# Reading a Nanobody Interface on TsaE

The surface to cover is mostly helical. Greasy side chains (Leu, Val, Met, Ala) form its middle, charged and polar ones (Arg, Asn, Glu, Lys, Asp) are scattered among them, and loops at the edges offer exposed backbone. It belongs to TsaE, the tRNA threonylcarbamoyladenosine biosynthesis protein, here from Planctomycetota. The binder is a nanobody that covers it with its three CDR loops.

Every structure and every binding effect below is inferred by computation; none has been observed in an experiment.

Target sequence: MNILRENRDDLSSTTLHMQTRGVEETVMLGNRIGALLQPSDVIALIGQLGAGKTHLVKGIAEGVGIKDRSVVTSPSYILMNHYRGKLPIYHFDAYRLESPEEMYDIDCMEFFWGDGVSVIEWADKIMECLPDEHINITMETINNTTRDILISYSGERHKDFMKGLRVMLSA

Starting nanobody: EVKLVESGGGLVQPGGSLRLSCAASGSISSFILIGWYRQTPGKQRDLVADILSTGIIYYGDSVKGRFTISRDNTKNTVYLQMNSLKPEDTAVYYCYGLKRRGSQYWGQGTQVTVSS

Numbering runs sequentially along each chain. In the starting model, binder Ile32 and Leu33 (CDR1) meet target Met168, and Ile32 also meets Leu36. In CDR2, Asp50 pairs with target Arg32, Leu52 and Ile56 lie against Asn31, and Tyr58 covers Met28. In CDR3, Tyr96 and Gln104 rest on Val167, Leu98 on Gly164 and Met168, and Arg100 reaches the backbone of Ala35, Leu36 and Leu37. Each mutant below is built on the running best, which at first is this nanobody.

## 1. L52T, Y58W, R100H

Problem: Binder Leu52 packs against target Asn31 and Tyr58 against Met28. The Arg100 side chain hydrogen-bonds to the backbone of Ala35, Leu36 and Leu37 and lies on Gln38. Is this triple mutant better, worse, or the same as the running best for binding the target?

Solution: Worse, by a large predicted margin, so the running best stands. The model finds no reliable placement for the new side chains. One likely factor is that His is shorter than Arg and may not reach the same backbone, but the three edits can't be separated.

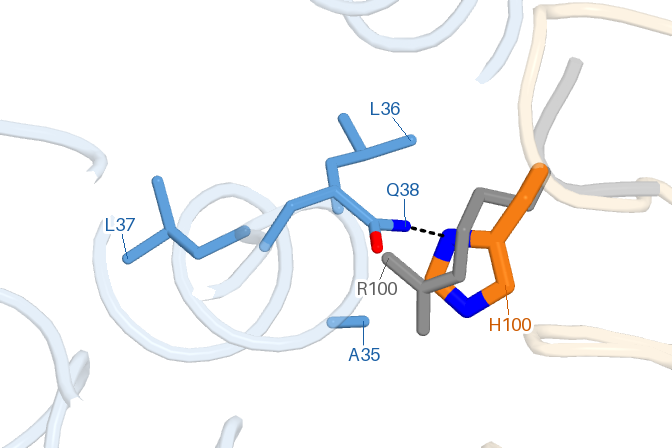
Close-up of R100H near target Ala35, Leu36, Leu37 and Gln38, with the old side chain gray, the new one orange and target residues blue. Only one of the repeated predictions is pictured each time, with dashes for its possible hydrogen bonds; the text goes by what most predictions agree on, which may be fewer bonds.

## 2. D50Y, L52K, R100M

Problem: Binder Asp50 forms a salt bridge with target Arg32, Leu52 packs on Asn31, and Arg100 holds the Ala35–Leu37 backbone. Relative to the running best, is this mutant a tighter or a looser binder?

Solution: Looser, and far looser, is the prediction; the running best is kept. Again no trustworthy pose emerges. Tyr50 has no negative charge to offer Arg32, and Met100 cannot hydrogen-bond as Arg does, so the mutant probably gives up polar contacts at two places.

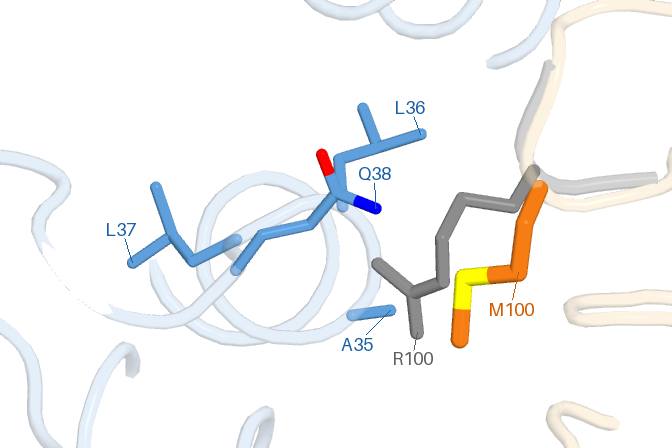
R100M laid onto the earlier design's pose, with target Ala35, Leu36, Leu37 and Gln38.

## 3. D50S, I56R

Problem: Binder Asp50 is paired with target Arg32, while Ile56 packs on Asn31 and Glu62. Does this double edit sacrifice binding strength?

Solution: Yes, a great deal of it, according to the model, and the mutant is dropped. Its contacts can't be read with confidence. Ser50 is neutral, so the salt bridge to Arg32 can't form, which is a probable part of the loss. Arg56 could in principle suit Glu62, but any such benefit doesn't rescue the pair.

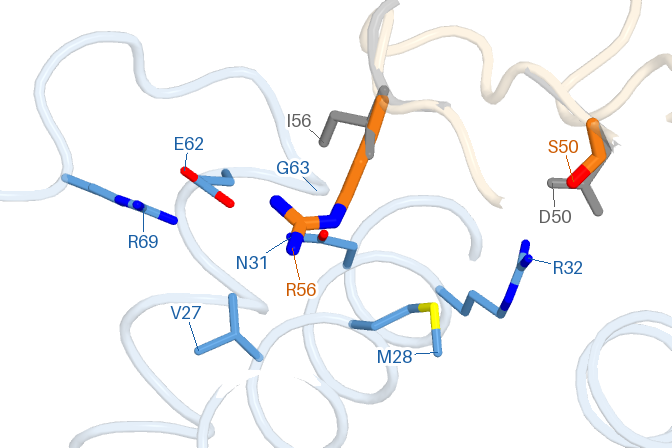
D50S and I56R laid onto the earlier design's pose, with target residues including Asn31, Arg32 and Glu62.

## 4. I32D, Y96G

Problem: Binder Ile32 sits on target Leu36 and Met168, and Tyr96 on Val167. Say whether this pair of edits raises binding.

Solution: It doesn't; predicted binding falls sharply, and the running best is unchanged. No dependable pose is available. The likely reason is that a charged Asp suits greasy Leu36 and Met168 poorly, while Gly96 has no side chain to cover Val167.

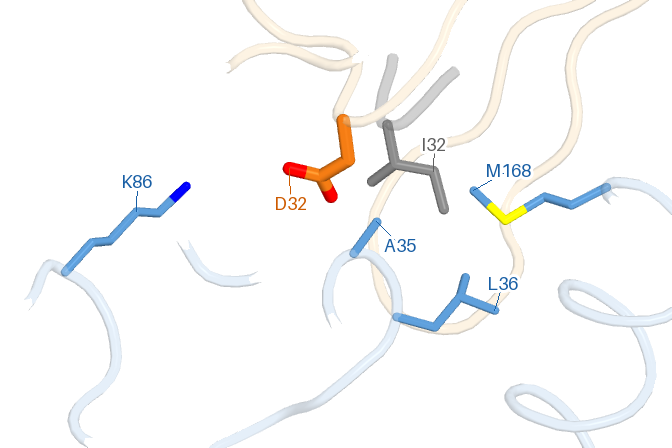
Close-up of I32D with target Ala35, Leu36, Lys86 and Met168.

## 5. L33F, Y58R, R101L

Problem: Binder Leu33 packs on target Met168 and Tyr58 on Met28, while Arg101 lies only loosely near Asp160. I'd be much obliged if you could tell me whether this triple edit improves the affinity of the binder.

Solution: No, affinity is expected to drop steeply, and the mutant goes no further. The new contacts can't be resolved. Leu101 lacks the positive charge that suits Asp160, and Arg58 puts a charge where an aromatic ring covered Met28; either could contribute.

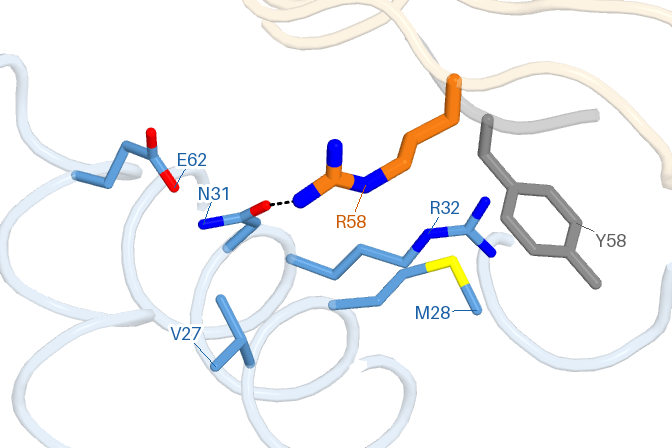
Close-up of Y58R with target Val27, Met28, Asn31, Arg32 and Glu62.

## 6. L33I, T54Y, I56H

Problem: Binder Leu33 packs on target Met168 and Ile56 on Asn31 and Glu62. Thr54 makes light contact with the stretch from Glu62 to Gly65. Is the mutant better, worse, or the same as the running best?

Solution: Much worse, by prediction, leaving the running best in place. The pose is too uncertain to list contacts. L33I is a mild change, so suspicion falls more on the other two: Tyr54 is far bulkier than Thr at a spot already close to the target.

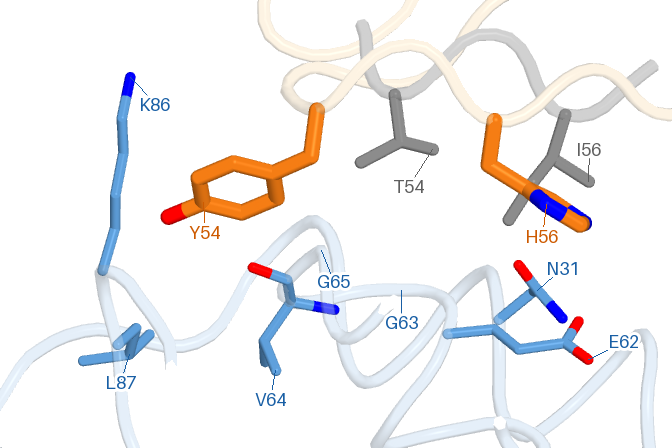
Close-up of T54Y and I56H with target residues including Asn31, Glu62, Gly63, Val64 and Gly65.

## 7. L33A, D50S, R100N

Problem: Binder Leu33 packs on target Met168, Asp50 pairs with Arg32, and Arg100 grips the Ala35–Leu37 backbone. Would this mutant be a tighter or a looser binder than the running best?

Solution: Far looser, the model suggests, and the running best holds. No confident contacts replace the old ones. Ser50 loses the charge and Asn100 is much shorter than Arg, so both polar anchors are probably weakened; the share owed to L33A is unknown.

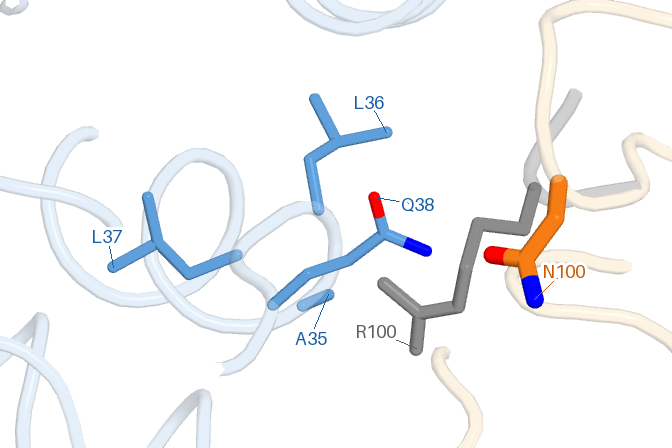
R100N laid onto the earlier design's pose, with target Ala35, Leu36, Leu37 and Gln38.

## 8. S53N, I57P, S103K

Problem: None of these three binder residues, two in CDR2 and one in CDR3, has a lasting contact with the target. Does changing them together sacrifice binding strength?

Solution: No, strength is predicted to improve, and this mutant becomes the running best. Asn53 now grazes target Ala35, while Pro57 and Lys103 still touch nothing steadily. Elsewhere, Ile32 and Leu52 gain packing on Ala35 and Leu98 gains Val167, but Tyr96 loses Val167, Leu98 loses Gly164, and Arg100 loses its bond to Leu37. With gains and losses so mixed, the contacts don't explain the improvement.

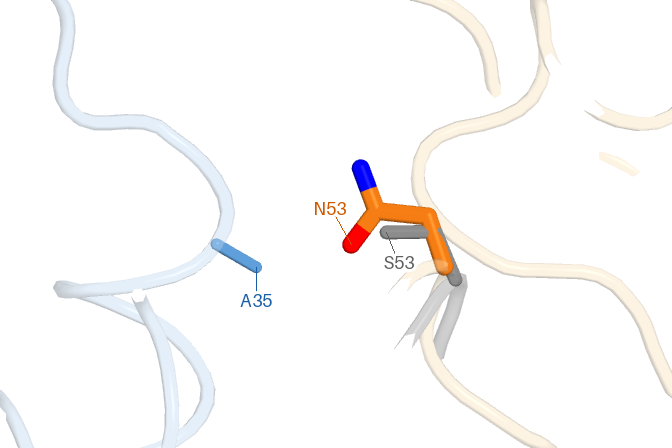
Close-up of S53N with target Ala35.

## 9. L33A, L52I, G102A

Problem: Binder Leu33 packs on target Met168, Leu52 packs on Asn31 and Ala35, and Gly102 lightly touches Lys163 and Gly164. Say whether this triple edit raises binding.

Solution: It does, by prediction, and the running best now carries all three edits. Ala33 only skims Met168, Ile52 keeps both of its partners, and Ala102 packs on Lys163. Tyr37 gains a hydrogen bond to the backbone of Val167, and Arg100 regains Leu37; Leu98 trades Val167 for Gly164. The small methyl group of Ala102 may help by filling space beside Lys163, though the edits were not tested apart.

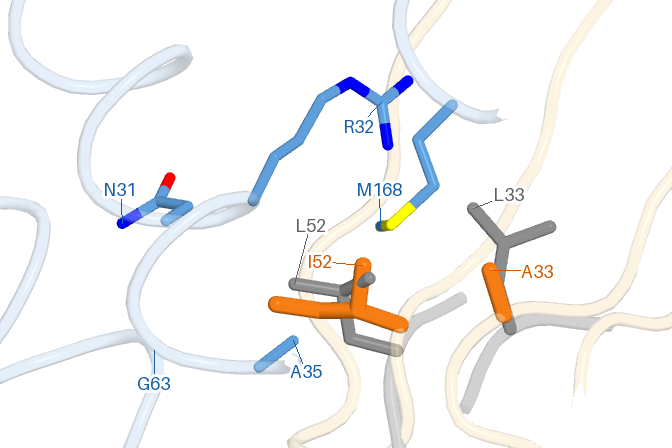
Close-up of L33A and L52I with target Asn31, Arg32, Ala35, Gly63 and Met168.

## 10. D50S, Y58F, Y96L

Problem: Binder Asp50 pairs with target Arg32, Tyr58 packs on Met28 and Arg32, and Tyr96 packs on Val167. I'd be grateful to know: does this mutant improve the affinity?

Solution: No, affinity is predicted to drop severely, and the running best remains. Ser50 makes no steady contact, Phe58 keeps both of Tyr58's partners, and Leu96 only brushes Val167. Ala33 gains packing on Met168, without rescuing the mutant. The lost salt bridge to Arg32 is the clearest likely cause, with weaker cover of Val167 a possible second.

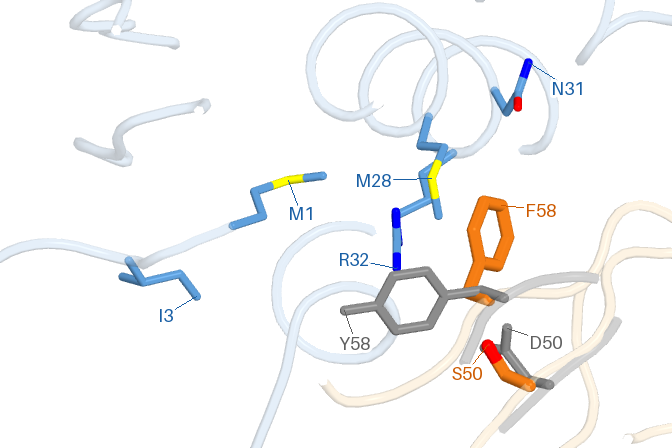
Close-up of D50S and Y58F with target Met1, Ile3, Met28, Asn31 and Arg32.

## 11. D50Q, T54S, R100W

Problem: Binder Asp50 pairs with target Arg32, Thr54 lightly touches Glu62 to Gly65, and Arg100 hydrogen-bonds to the backbone of Ala35, Leu36 and Leu37. Is the mutant better, worse, or the same?

Solution: Worse, and by a long way in the model, so it is set aside. Gln50 still hydrogen-bonds to Arg32, but without a charge. Ser54 keeps only light contact. Trp100 packs on Leu36 and Gln38, and Ala33 on Met168, yet the backbone bonds are gone. Greasy contact apparently doesn't make up for those polar losses.

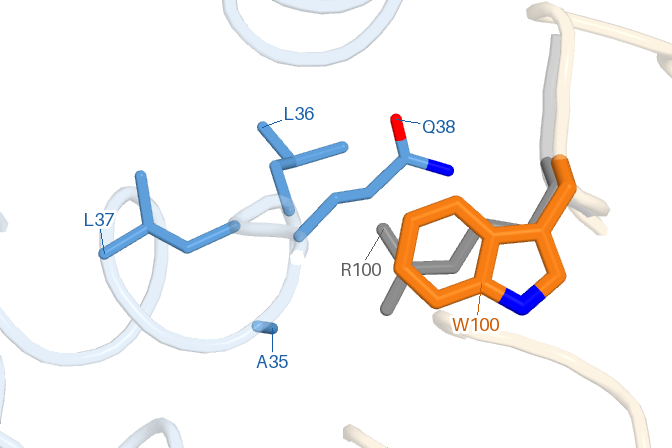
Close-up of R100W with target Ala35, Leu36, Leu37 and Gln38.

## 12. I52N, N53W, A102N

Problem: Binder Ile52 packs on target Asn31 and Ala35, Asn53 grazes Ala35 and Gly63, and Ala102 packs on Lys163. Tighter or looser than the running best?

Solution: Much looser, as predicted, and the running best is retained. Asn52 keeps Ala35 but loses Asn31, and Asn102 still packs on Lys163. Trp53 actually gains contacts: packing on Ala35 and Val64, and a hydrogen bond to the backbone of Ala35. The polar Asn52 may fit its partly greasy site poorly, but the contacts don't account for so large a fall.

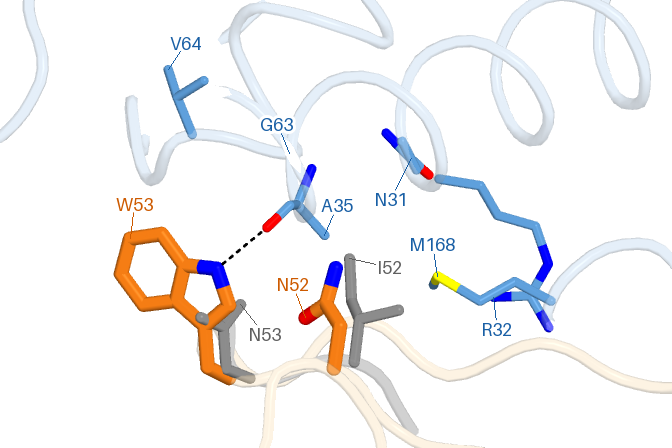
Close-up of I52N and N53W with target residues including Asn31, Ala35, Gly63 and Val64.

## 13. I56Y, L98F

Problem: Binder Ile56 packs on target Asn31 and Glu62, and Leu98 on Gly164 and Met168. Does this pair of larger, aromatic side chains sacrifice binding strength?

Solution: Yes, heavily, by the model's estimate; the running best is untouched. Tyr56 keeps only Glu62, while Phe98 adds Val167. Thr54 gains a bond to the backbone of Glu62, and binder Lys64 a salt bridge with target Glu24. Against that, Ile32 loses Leu36, Tyr37 loses the Val167 backbone, and Ile52 loses Ala35. The added bulk has probably disturbed neighboring contacts.

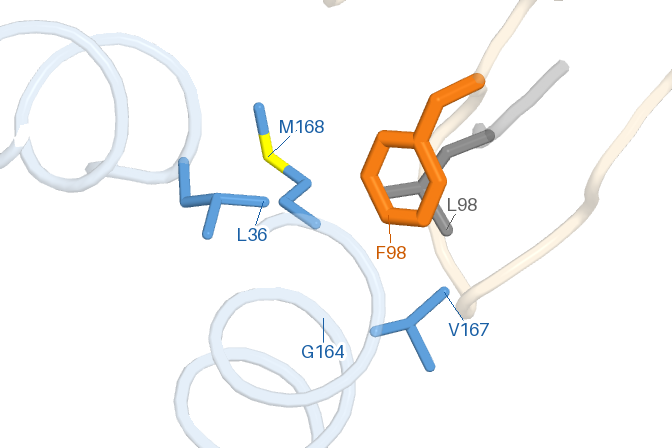
Close-up of L98F with target Leu36, Gly164, Val167 and Met168.

## 14. I56M, Y59G, R100F

Problem: Binder Ile56 packs on target Asn31 and Glu62, Tyr59 has no steady contact, and Arg100 bonds to the backbone from Ala35 to Leu37. Say whether the triple edit raises binding.

Solution: It doesn't; it is predicted to lower it greatly, and the running best carries on. Met56 keeps both partners and Gly59 still touches nothing, but Phe100 has no steady contact at all. Losing Arg100's hydrogen bonds is the most visible change and the likeliest reason.

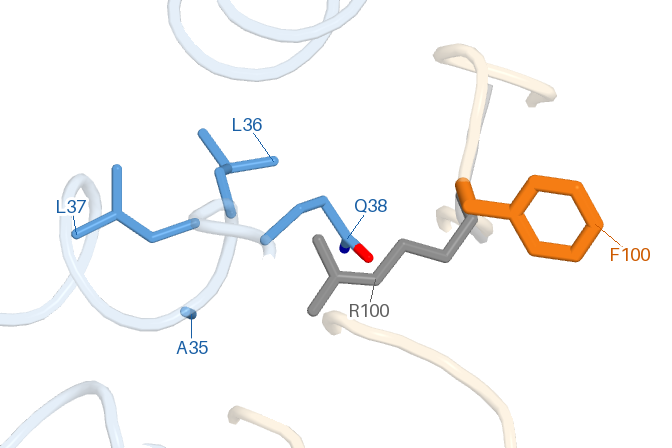
Close-up of R100F with target Ala35, Leu36, Leu37 and Gln38.

## 15. T54S, Q104E

Problem: Binder Thr54 lightly touches the target from Glu62 to Gly65, and Gln104 packs on Val167. Does this double edit improve the affinity?

Solution: Yes, affinity is predicted to improve, and both edits join the running best. The Ser54 side chain now hydrogen-bonds to the backbone of Glu62 and Gly63, and Glu104 still packs on Val167. Tyr37 loses its bond to the Val167 backbone. Ser is smaller than Thr, which may let its hydroxyl sit closer, though Q104E could also contribute.

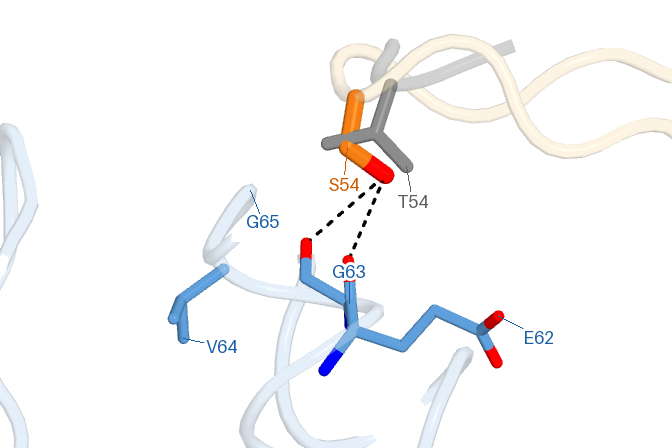
Close-up of T54S with target Glu62, Gly63, Val64 and Gly65.

## 16. R100H, A102Y

Problem: Binder Arg100 now hydrogen-bonds to the backbone of target Leu36 and Leu37 and packs on Gln38, while Ala102 packs on Lys163. Is the mutant better, worse, or the same as the running best?

Solution: Worse, in the prediction, and the running best stays. His100 has no steady contact, whereas Tyr102 packs on both Asp160 and Lys163. The extra packing at 102 seems not to repay the lost backbone bonds at 100.

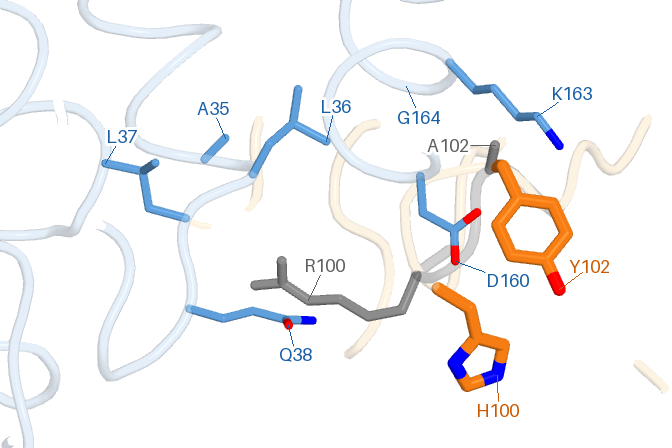
Close-up of R100H and A102Y with target residues including Leu36, Leu37, Gln38, Asp160 and Lys163.

## 17. N53A, L98F, E104S

Problem: Binder Asn53 grazes target Ala35 and Gly63, Leu98 packs on Gly164 and Met168, and Glu104 packs on Val167. Is this mutant a tighter or a looser binder than the running best?

Solution: Far looser, the model predicts, so the running best is not replaced. Ala53 and Ser104 have no steady contact, while Phe98 adds Val167 to its old partners. Ser is smaller than Glu, so the lost cover at Val167 may matter, but the three edits remain entangled.

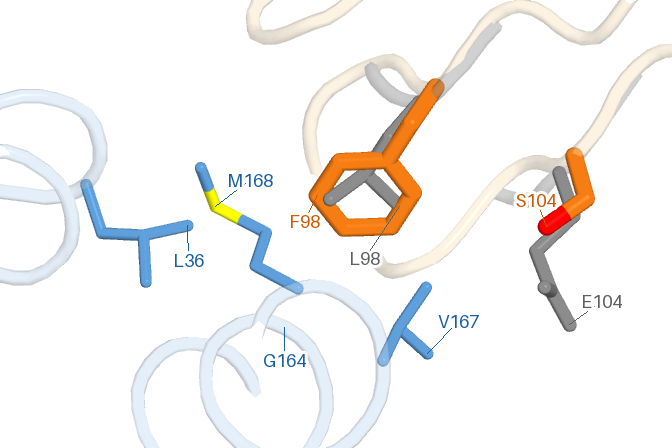
Close-up of L98F and E104S with target Leu36, Gly164, Val167 and Met168.

## The overall best

The best design is the mutant from problem 15. It carries L33A, L52I, S53N, T54S, I57P, G102A, S103K and Q104E, and is predicted to bind far better than the starting nanobody.

Final nanobody: EVKLVESGGGLVQPGGSLRLSCAASGSISSFIAIGWYRQTPGKQRDLVADIINSGIPYYGDSVKGRFTISRDNTKNTVYLQMNSLKPEDTAVYYCYGLKRRAKEYWGQGTQVTVSS

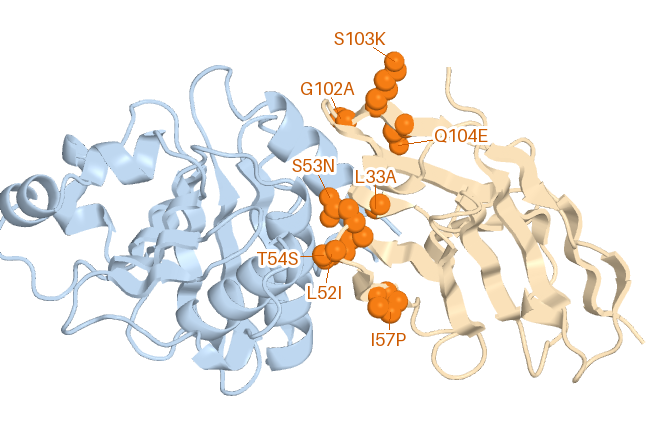
The whole final complex, target pale blue and binder pale orange, with side chains that differ from the start shown as orange spheres.

## What this target wants from a binder

The predictions favor keeping two polar anchors. Binder position 50 calls for a negative charge facing target Arg32: Tyr, Ser and Gln all appear only in much weaker mutants. Position 100 calls for Arg, whose side chain holds the backbone around Leu36 and Leu37; His, Met, Asn, Trp and Phe all accompany losses. Neither position was ever changed alone, so the evidence is consistent rather than conclusive.

Around these anchors, the predictions favor compact, greasy side chains: Ile32 over Leu36 and Met168, Ile52 and Ile56 by Asn31, and Leu98 by Gly164 and Met168. Polar or charged replacements at 32, 52 and 56 fare badly in combination, as does Phe at 98. Tyr58 and Tyr96 are also best kept on present evidence.

Small residues suit the tight spots. Ala33, Ser54 and Ala102 all sit in the best design, and Ser54 gains backbone bonds to Glu62 and Gly63. Still, Ser54 and Ala33 also appear in losing mutants, so neither makes up for a damaged anchor. At 104, Glu is favored over Ser.

What to avoid is trading an anchor for bulk: several mutants gain packing and are still predicted to bind less well.